Designing a minibinder against a marine ureidoglycolate hydrolase

This site on ureidoglycolate hydrolase, an enzyme from a marine metagenome, poses a problem of mixed chemistry. Its strands expose mainly nonpolar side chains, while the neighboring loops present many polar and charged groups. A binder has to cover the former without depriving the latter of the hydrogen bonds that water supplies.

Target sequence, possibly one domain of the enzyme: MSIFSAKKRKFPMNIKMMEKHPLGSQAFVPMSETKFFVFVAPKGKKPNTKKIESFIVPKQTGINYKPGIWHFPLISTKNMNFLVIDRKGIGNNLVIHNFKNEKISLKYK

Starting binder, 77 residues: MAAHKFRINKNTILKIEFEPLPDGRTRVTMELRKAGSNSEKDRVKKRFYLEPSDSNEEKASKLMRALKKLRKELAAR

Predicted complex (target, then binder):
Amino acid sequence: MSIFSAKKRKFPMNIKMMEKHPLGSQAFVPMSETKFFVFVAPKGKKPNTKKIESFIVPKQTGINYKPGIWHFPLISTKNMNFLVIDRKGIGNNLVIHNFKNEKISLKYK
Amino acid sequence: MAAHKFRINKNTILKIEFEPLPDGRTRVTMELRKAGSNSEKDRVKKRFYLEPSDSNEEKASKLMRALKKLRKELAAR
């Protein structure tokens, strides 16, 4: 179990990467009473930026990423901390895709 | 054993301890208290267990449910 500290962000925001955890699920328990934002893309060798989906998660609600789902690290309009529950085990469970010469802007509906 | 402390809002501090047990369970001790107080009436505590068979989602749900109950209990004091 570890801590993730999300930094305050304003929307829209440009991103240069997405990540996935192929070997196990990853759950996040928010440690603040603030809503936060989830951005995901379907499984695949690289994230399909035309299929990025956004979700607003209400306060006091946790989330779980299934293995291999592309996502951007959790963000909020306020600084907040999360408990992270993920796989224990051997192997690289973090895959990062860096976008080259592609401008990707996150916004929510 | 791992212990974490969070200020979850202006007036409330959360402390969580995780203790692995020989049978494979993890004992969780969760405490909410009003910031700046040492009085027993300004703190509430709950103990529960994470099972080896719990998925990561189930573990997160247990933690969220316990925290919600403690928030209600502290607010009632």

All structures and changes in binding described here come from computation, not measurement. Each trial alters the parent sequence, meaning the best design so far, and is compared with it.

Trial 1. Grafting asparagine 56 to glycine and arginine 71 to leucine onto the parent sequence greatly loosens its predicted grip. In the parent's helix, Asn56 hydrogen-bonds to the backbone of target Ser25 and contacts Ile85 and Asp86, while Arg71 forms a salt bridge with target Glu33. Neither new residue has the side chain for these polar interactions, a plausible cause, although the variant cannot be placed reliably on the target.

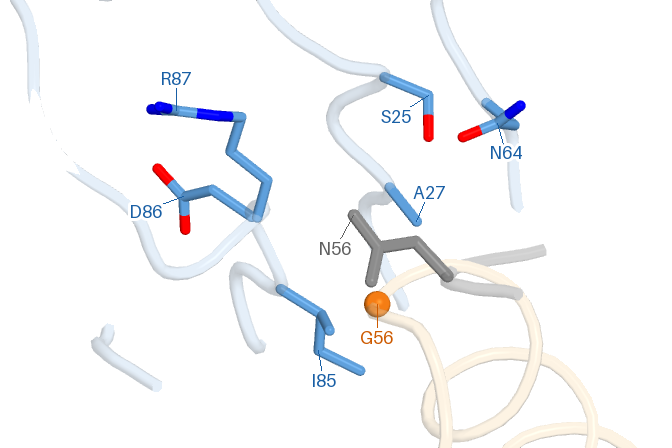
Asparagine 56 to glycine near target Ser25, Ile85 and Asp86, with the old side chain gray, the new orange and target residues blue. In every panel, a dashed line is a polar contact in that particular model; some don't hold up in repeat predictions, and the text doesn't count them.

Trial 2. Following asparagine 56 to glutamine and alanine 60 to asparagine, the binder is predicted to bind much more weakly. Its position becomes uncertain. Glutamine's extra length may misplace the amide that reached target Ser25, and the other replacement puts a polar group where a methyl grazed the target's nonpolar Ala27, Val29 and Ile85.

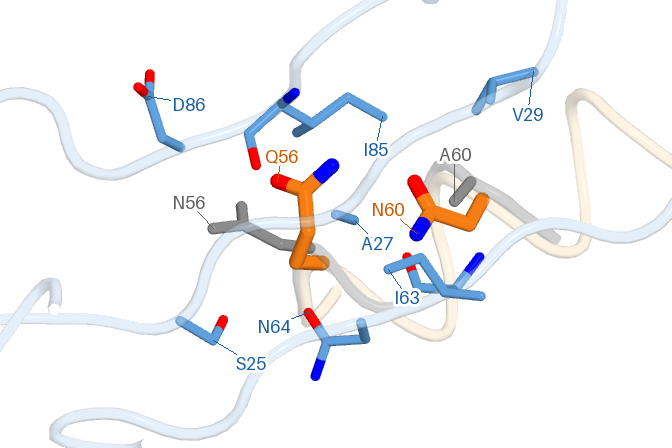
Asparagine 56 to glutamine and alanine 60 to asparagine, laid onto the parent's pose near target Ser25, Val29 and Ile85.

Trial 3. The computed effect of phenylalanine 6 to asparagine and alanine 60 to glycine is a reduction in binding. Phe6, on the binder's first strand, rests against target Ile3, Met31, Asn81 and Leu83, a largely nonpolar patch that a small amide probably covers poorly. Glycine may also destabilize the helix. No dependable arrangement emerges to distinguish these explanations.

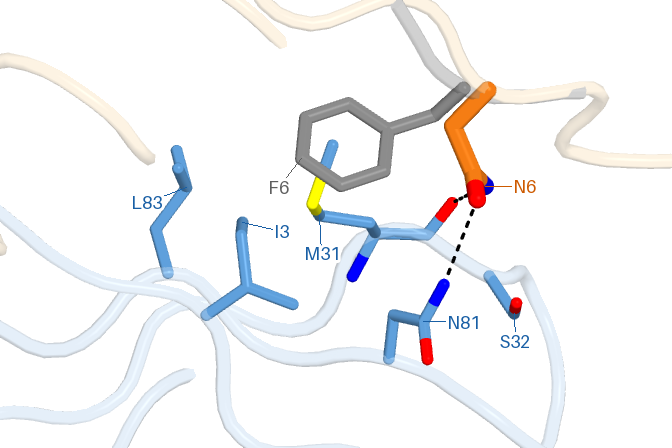
Phenylalanine 6 to asparagine beside target Ile3, Met31, Asn81 and Leu83.

Trial 4. Here phenylalanine 6 to tryptophan and glutamate 57 to aspartate lower predicted binding and leave the docking in doubt. Tryptophan remains aromatic but may be too large for the space between target Ile3, Met31 and Leu83. The binder's Glu57, in the helix, only brushes target Asn64, though its shortening could also contribute.

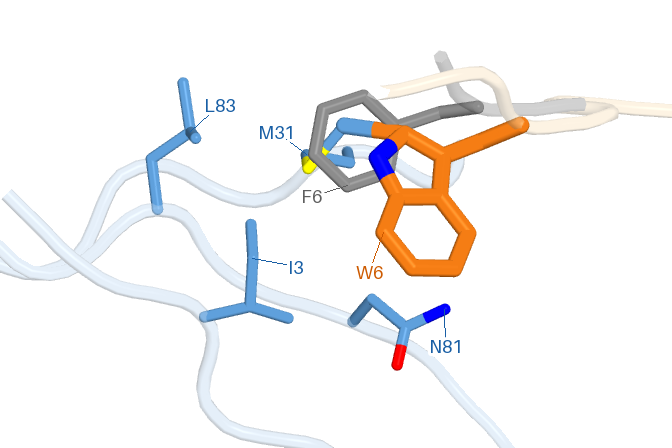
Phenylalanine 6 to tryptophan beside target Ile3, Met31 and Leu83.

Trial 5. Introducing alanine 60 to histidine and methionine 64 to glycine sharply loosens the modelled grip. The binder's Met64 extends from the helix across target Val29, Pro30, Gln60 and Thr61. Glycine removes that cover, and histidine may crowd the target strands, but both are inferences because the new complex is poorly defined.

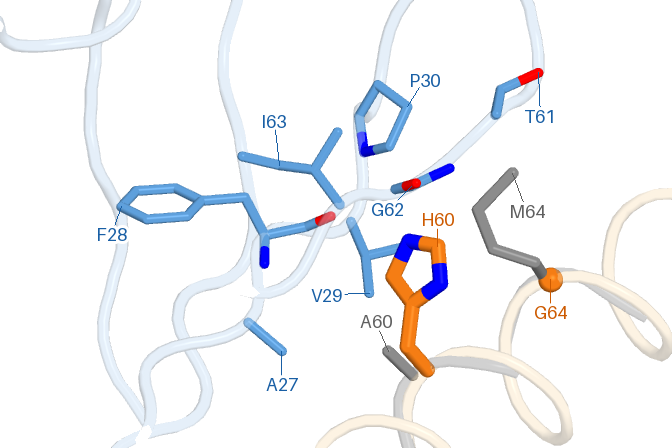
Methionine 64 to glycine and alanine 60 to histidine, laid onto the parent's pose near target Ala27, Val29, Pro30 and Thr61.

Trial 6. After asparagine 56 to serine and leucine 63 to methionine, weaker binding is expected. Serine can hydrogen-bond but may fall short of target Ser25, and flexible methionine may sit less snugly than the helix's Leu63 against target Val29. The variant's contacts cannot be assigned with confidence.

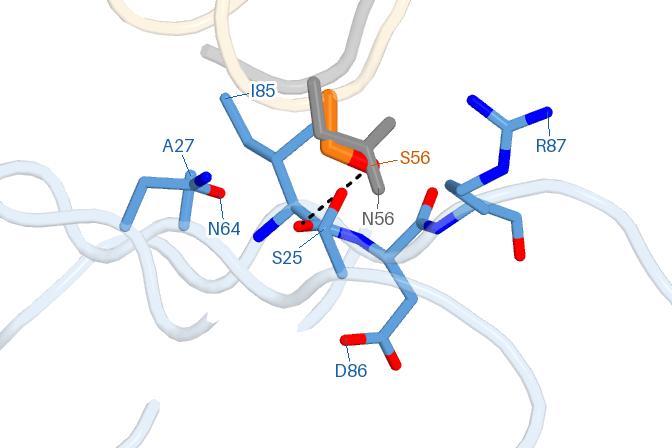
Asparagine 56 to serine near target Ser25, Ile85 and Asp86.

Trial 7. The predicted effect of arginine 7 to isoleucine and leucine 50 to phenylalanine is reduced binding, with no trustworthy placement. Arg7, in a binder loop, only skims target Met31, and Leu50, on the fourth strand, only skims target Met1. Such marginal contacts do not explain the loss.

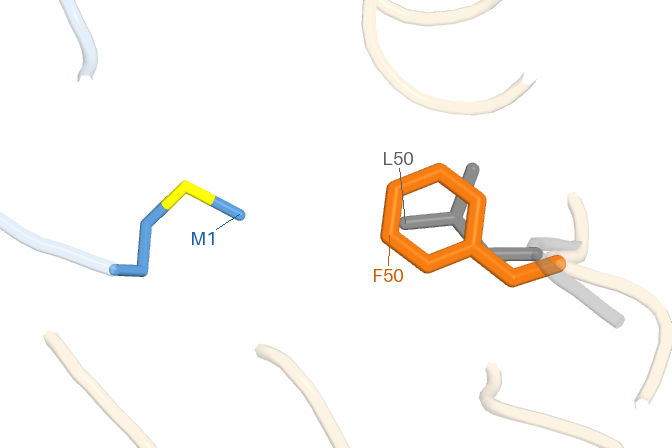
Leucine 50 to phenylalanine near target Met1.

Trial 8. Here isoleucine 8 to proline raises predicted binding. This binder loop position gives up its contact with target Met31 and instead lies against Glu33, forming a hydrogen bond between the two backbones. Proline restricts backbone rotation and may hold its carbonyl ready for that bond. Elsewhere, binder Lys68 gains a hydrogen bond to the backbone of target Gln60, while binder Leu14 loses most of its contact with Met31. The variant becomes the parent sequence.

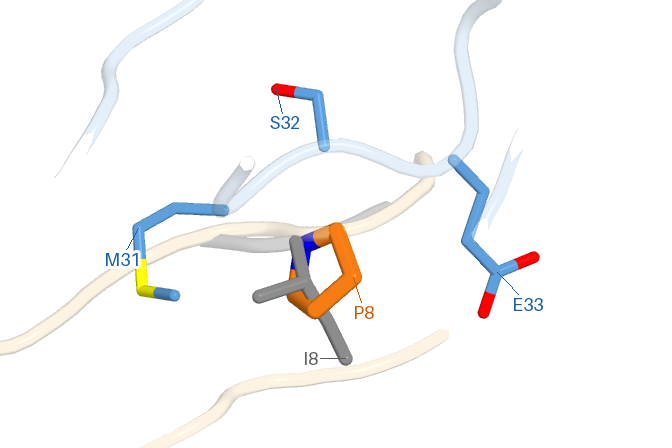
Isoleucine 8 to proline beside target Met31, Ser32 and Glu33.

Trial 9. Grafting phenylalanine 6 to leucine and glutamate 57 to glutamine onto this parent greatly weakens its computed hold, and its placement becomes unreliable. Leucine is nonpolar but lacks the flat ring that spans target Ile3, Met31 and Leu83, so shape may matter. Binder Glu57, which now rests against target Asn64, loses its charge at the same time, so the cause remains unresolved.

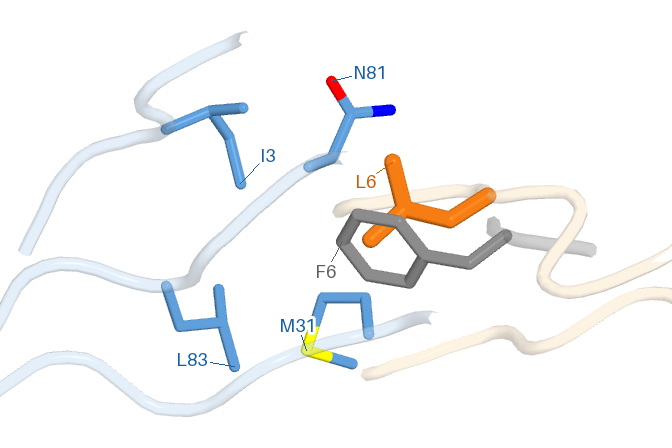
Phenylalanine 6 to leucine beside target Ile3, Met31 and Leu83.

Trial 10. Following phenylalanine 6 to glutamate and phenylalanine 18 to leucine, the binder is expected to bind far more weakly. Phe18, on the second strand, contacts target Met1 and Leu83, so two rings serving neighboring nonpolar surface disappear together. Burying a carboxylate there would probably be costly too, though the model settles on no clear arrangement.

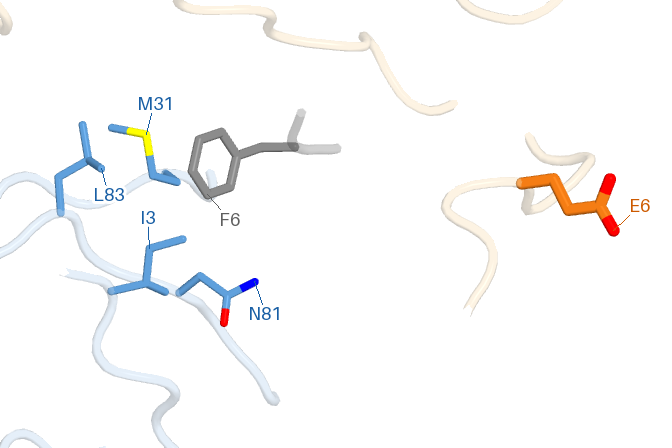
Phenylalanine 6 to glutamate, laid onto the parent's pose near target Ile3, Met31 and Leu83.

Trial 11. The effect of arginine 7 to aspartate and leucine 14 to arginine is a large predicted reduction in binding. Both original residues make only glancing contact with target Met31, and the variant's position is uncertain, so contacts explain little. A charge in place of Leu14 might disturb the fold around the binder's second strand.

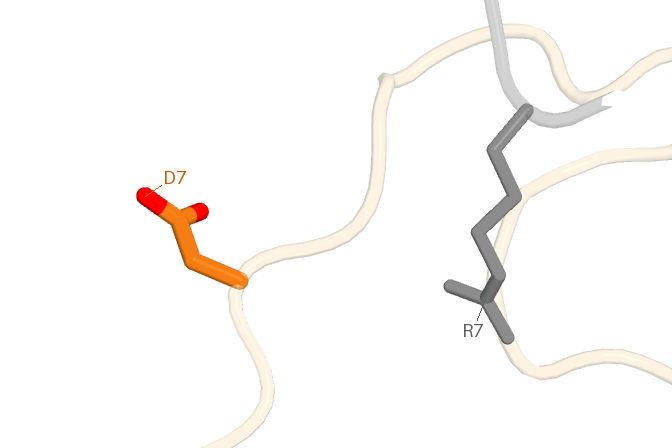
Arginine 7 to aspartate, laid onto the parent's pose, with no target residue close enough to draw.

Trial 12. Here glutamate 57 to arginine and methionine 64 to phenylalanine lower computed binding steeply. One replacement reverses the charge beside target Asn64. The other substitutes a rigid ring for a chain that can bend along target Val29, Pro30 and Thr61. Either could explain why the binder no longer docks convincingly.

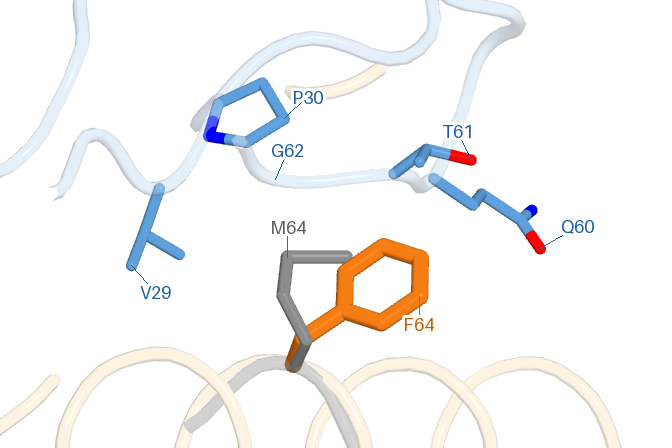
Methionine 64 to phenylalanine, laid onto the parent's pose near target Val29, Pro30, Gln60 and Thr61.

Trial 13. Adding glutamate 57 to aspartate and methionine 64 to glutamate greatly loosens the predicted grip, again without a reliable placement. Glutamate approaches methionine in length, but its charge probably suits target Val29 and Pro30 poorly. The shorter acid beside target Asn64 may share responsibility.

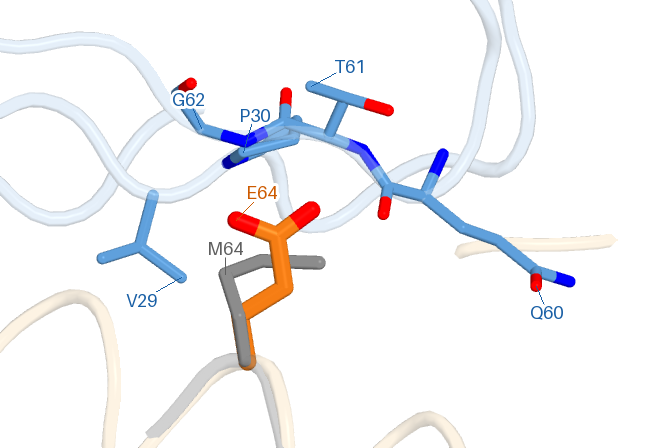
Methionine 64 to glutamate, laid onto the parent's pose near target Val29, Pro30, Gln60 and Thr61.

Trial 14. With lysine 59 to aspartate and methionine 64 to valine, the binder is modelled as binding much more weakly. Both replacements lie in the helix. Asp59 still contacts target Ile85, as lysine did, but Val64 reaches only Val29, abandoning Pro30, Gln60 and Thr61. Binder Lys68 also loses its hydrogen bond to target Gln60. The shorter reach is a likely cause, although the charge reversal may contribute.

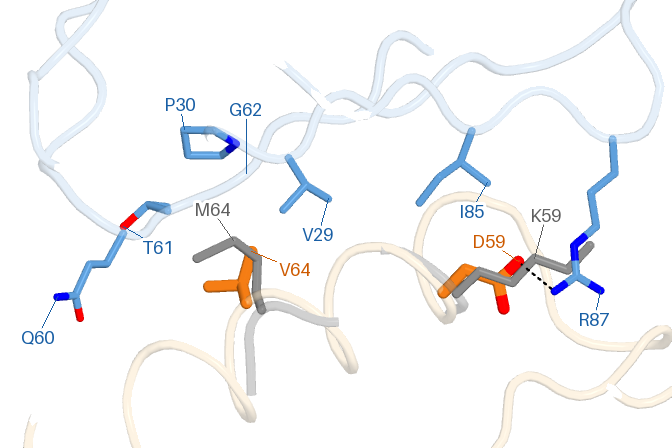
Methionine 64 to valine and lysine 59 to aspartate near target Val29, Pro30, Gln60 and Ile85.

Trial 15. The computed effect of alanine 35 to valine and glutamate 57 to alanine is an improvement in binding. Binder loop position 35 makes no lasting target contact in either form, and Ala57 keeps the contact with target Asn64, so the contacts do not explain the gain. A small, helix-favoring residue may suit position 57 better than the polar ones tried, but neither replacement is tested alone. Both enter the parent sequence.

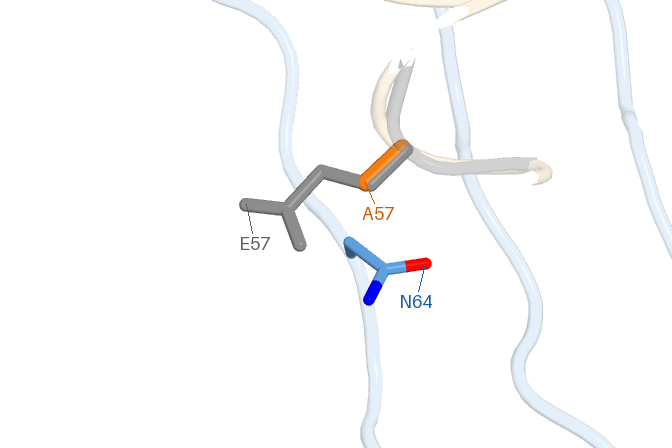
Glutamate 57 to alanine beside target Asn64.

Trial 16. Here asparagine 56 to leucine and lysine 68 to threonine lower predicted binding substantially. Leu56 lies against target Ser25, Ile85, Asp86 and Arg87 but cannot make asparagine's hydrogen bond. Thr68, further along the helix, scarcely reaches target Gln60, whose backbone lysine had bonded to, and binder Ala57 slips away from target Asn64. The added nonpolar contact apparently fails to repay these losses.

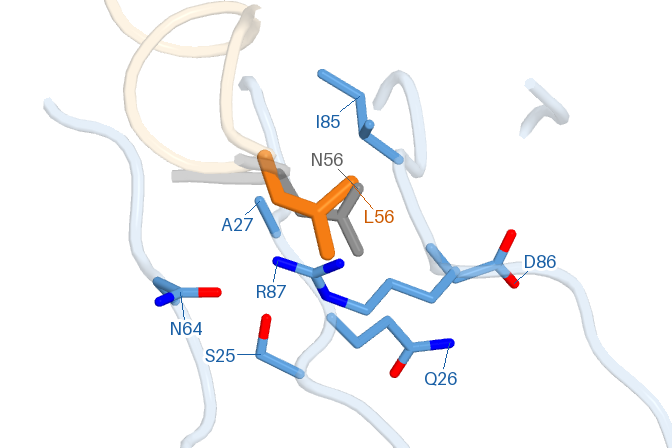
Asparagine 56 to leucine near target Ser25, Ile85, Asp86 and Arg87.

Trial 17. Grafting lysine 45 to serine and leucine 67 to tyrosine onto the parent sequence improves its predicted grip. In the helix, Leu67 only grazed target Pro30 and Met31, whereas Tyr67 lies against Glu33 and Gln60 and hydrogen-bonds to Glu33, while binder Arg71 gives up its contact with Gln60. Position 45, on the binder's fourth strand, has no persistent target contact before or after. Tyrosine's hydroxyl-tipped ring is thus the likelier contributor, though it is not isolated. Both replacements carry forward.

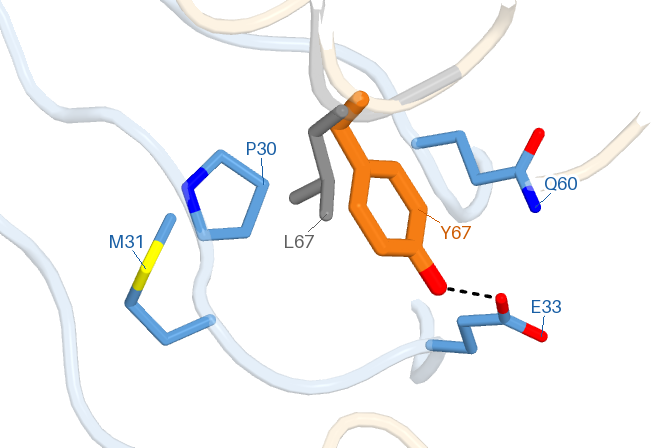
Leucine 67 to tyrosine near target Pro30, Met31, Glu33 and Gln60.

Trial 18. Following serine 37 to alanine, the binder is expected to bind about as strongly as before. Neither residue at this binder loop position engages the target steadily, so the hydroxyl appears dispensable. The parent sequence keeps serine.

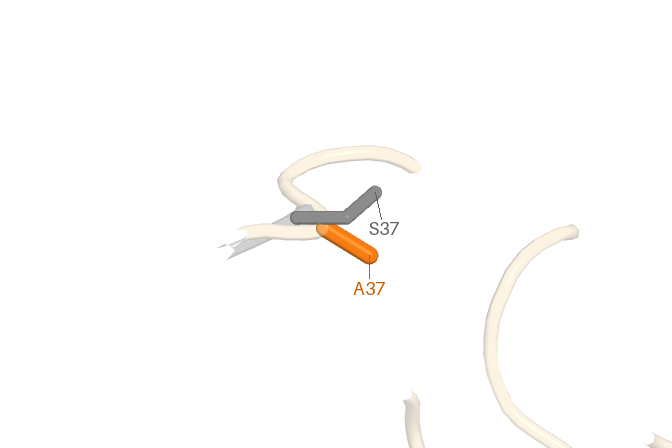
Serine 37 to alanine, with no target residue close enough to draw.

Trial 19. The predicted effect of histidine 4 to tyrosine is a reduction in binding. On the binder's first strand, tyrosine retains histidine's contact with target Ile3, adds one with Leu83 and hydrogen-bonds to the backbone of Met1. These additions leave the outcome unexplained, and they caution against judging a replacement by new contacts alone. Histidine stays.

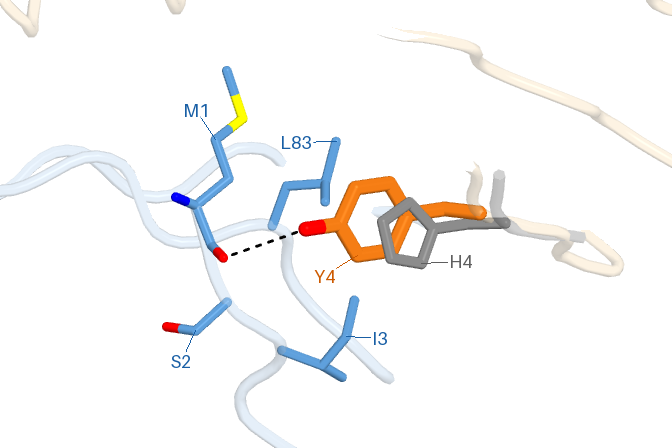
Histidine 4 to tyrosine near target Met1, Ile3 and Leu83.

The best design comes from trial 17 and carries Pro8, Val35, Ser45, Ala57 and Tyr67. It is predicted to bind far better than the starting binder, with a confidently modelled interface.

Final sequence: MAAHKFRPNKNTILKIEFEPLPDGRTRVTMELRKVGSNSEKDRVSKRFYLEPSDSNAEKASKLMRAYKKLRKELAAR

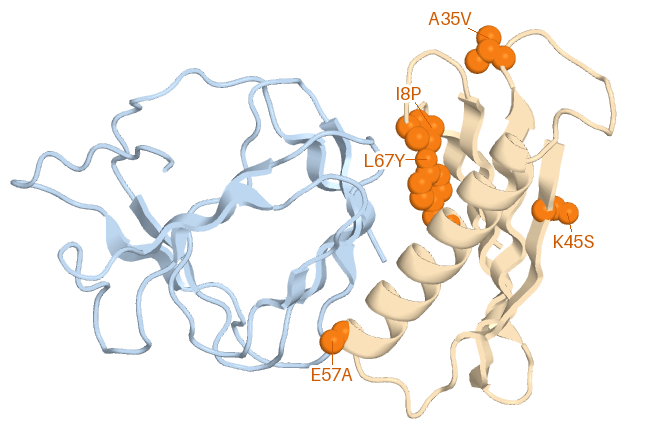
The final complex, with the target pale blue, the binder pale orange and side chains that differ from the start as orange spheres.

For this target, the predictions favor a fitted nonpolar center bordered by well-placed polar bonds. On the binder's strands, that means phenylalanine at 6 over target Ile3, Met31 and Leu83, flanked by His4 and Phe18. Along the helix, it means a small alanine at 60, Leu63 against target Val29, the long, flexible Met64 across target Pro30, Gln60 and Thr61, and Lys59 beside target Ile85. Alanine suffices at 57, facing target Asn64.

At the borders, the favored design bonds Asn56 to target Ser25 and Lys68 to the backbone of target Gln60. It meets target Glu33 with the backbone of Pro8, the hydroxyl of Tyr67 and the positive charge of Arg71. Because most replacements come in pairs, individual preferences are tentative. The predictions nevertheless argue against resizing or charging the side chains at 6 and 64, exchanging the border's hydrogen bonds for nonpolar contact, or enlarging His4 to tyrosine.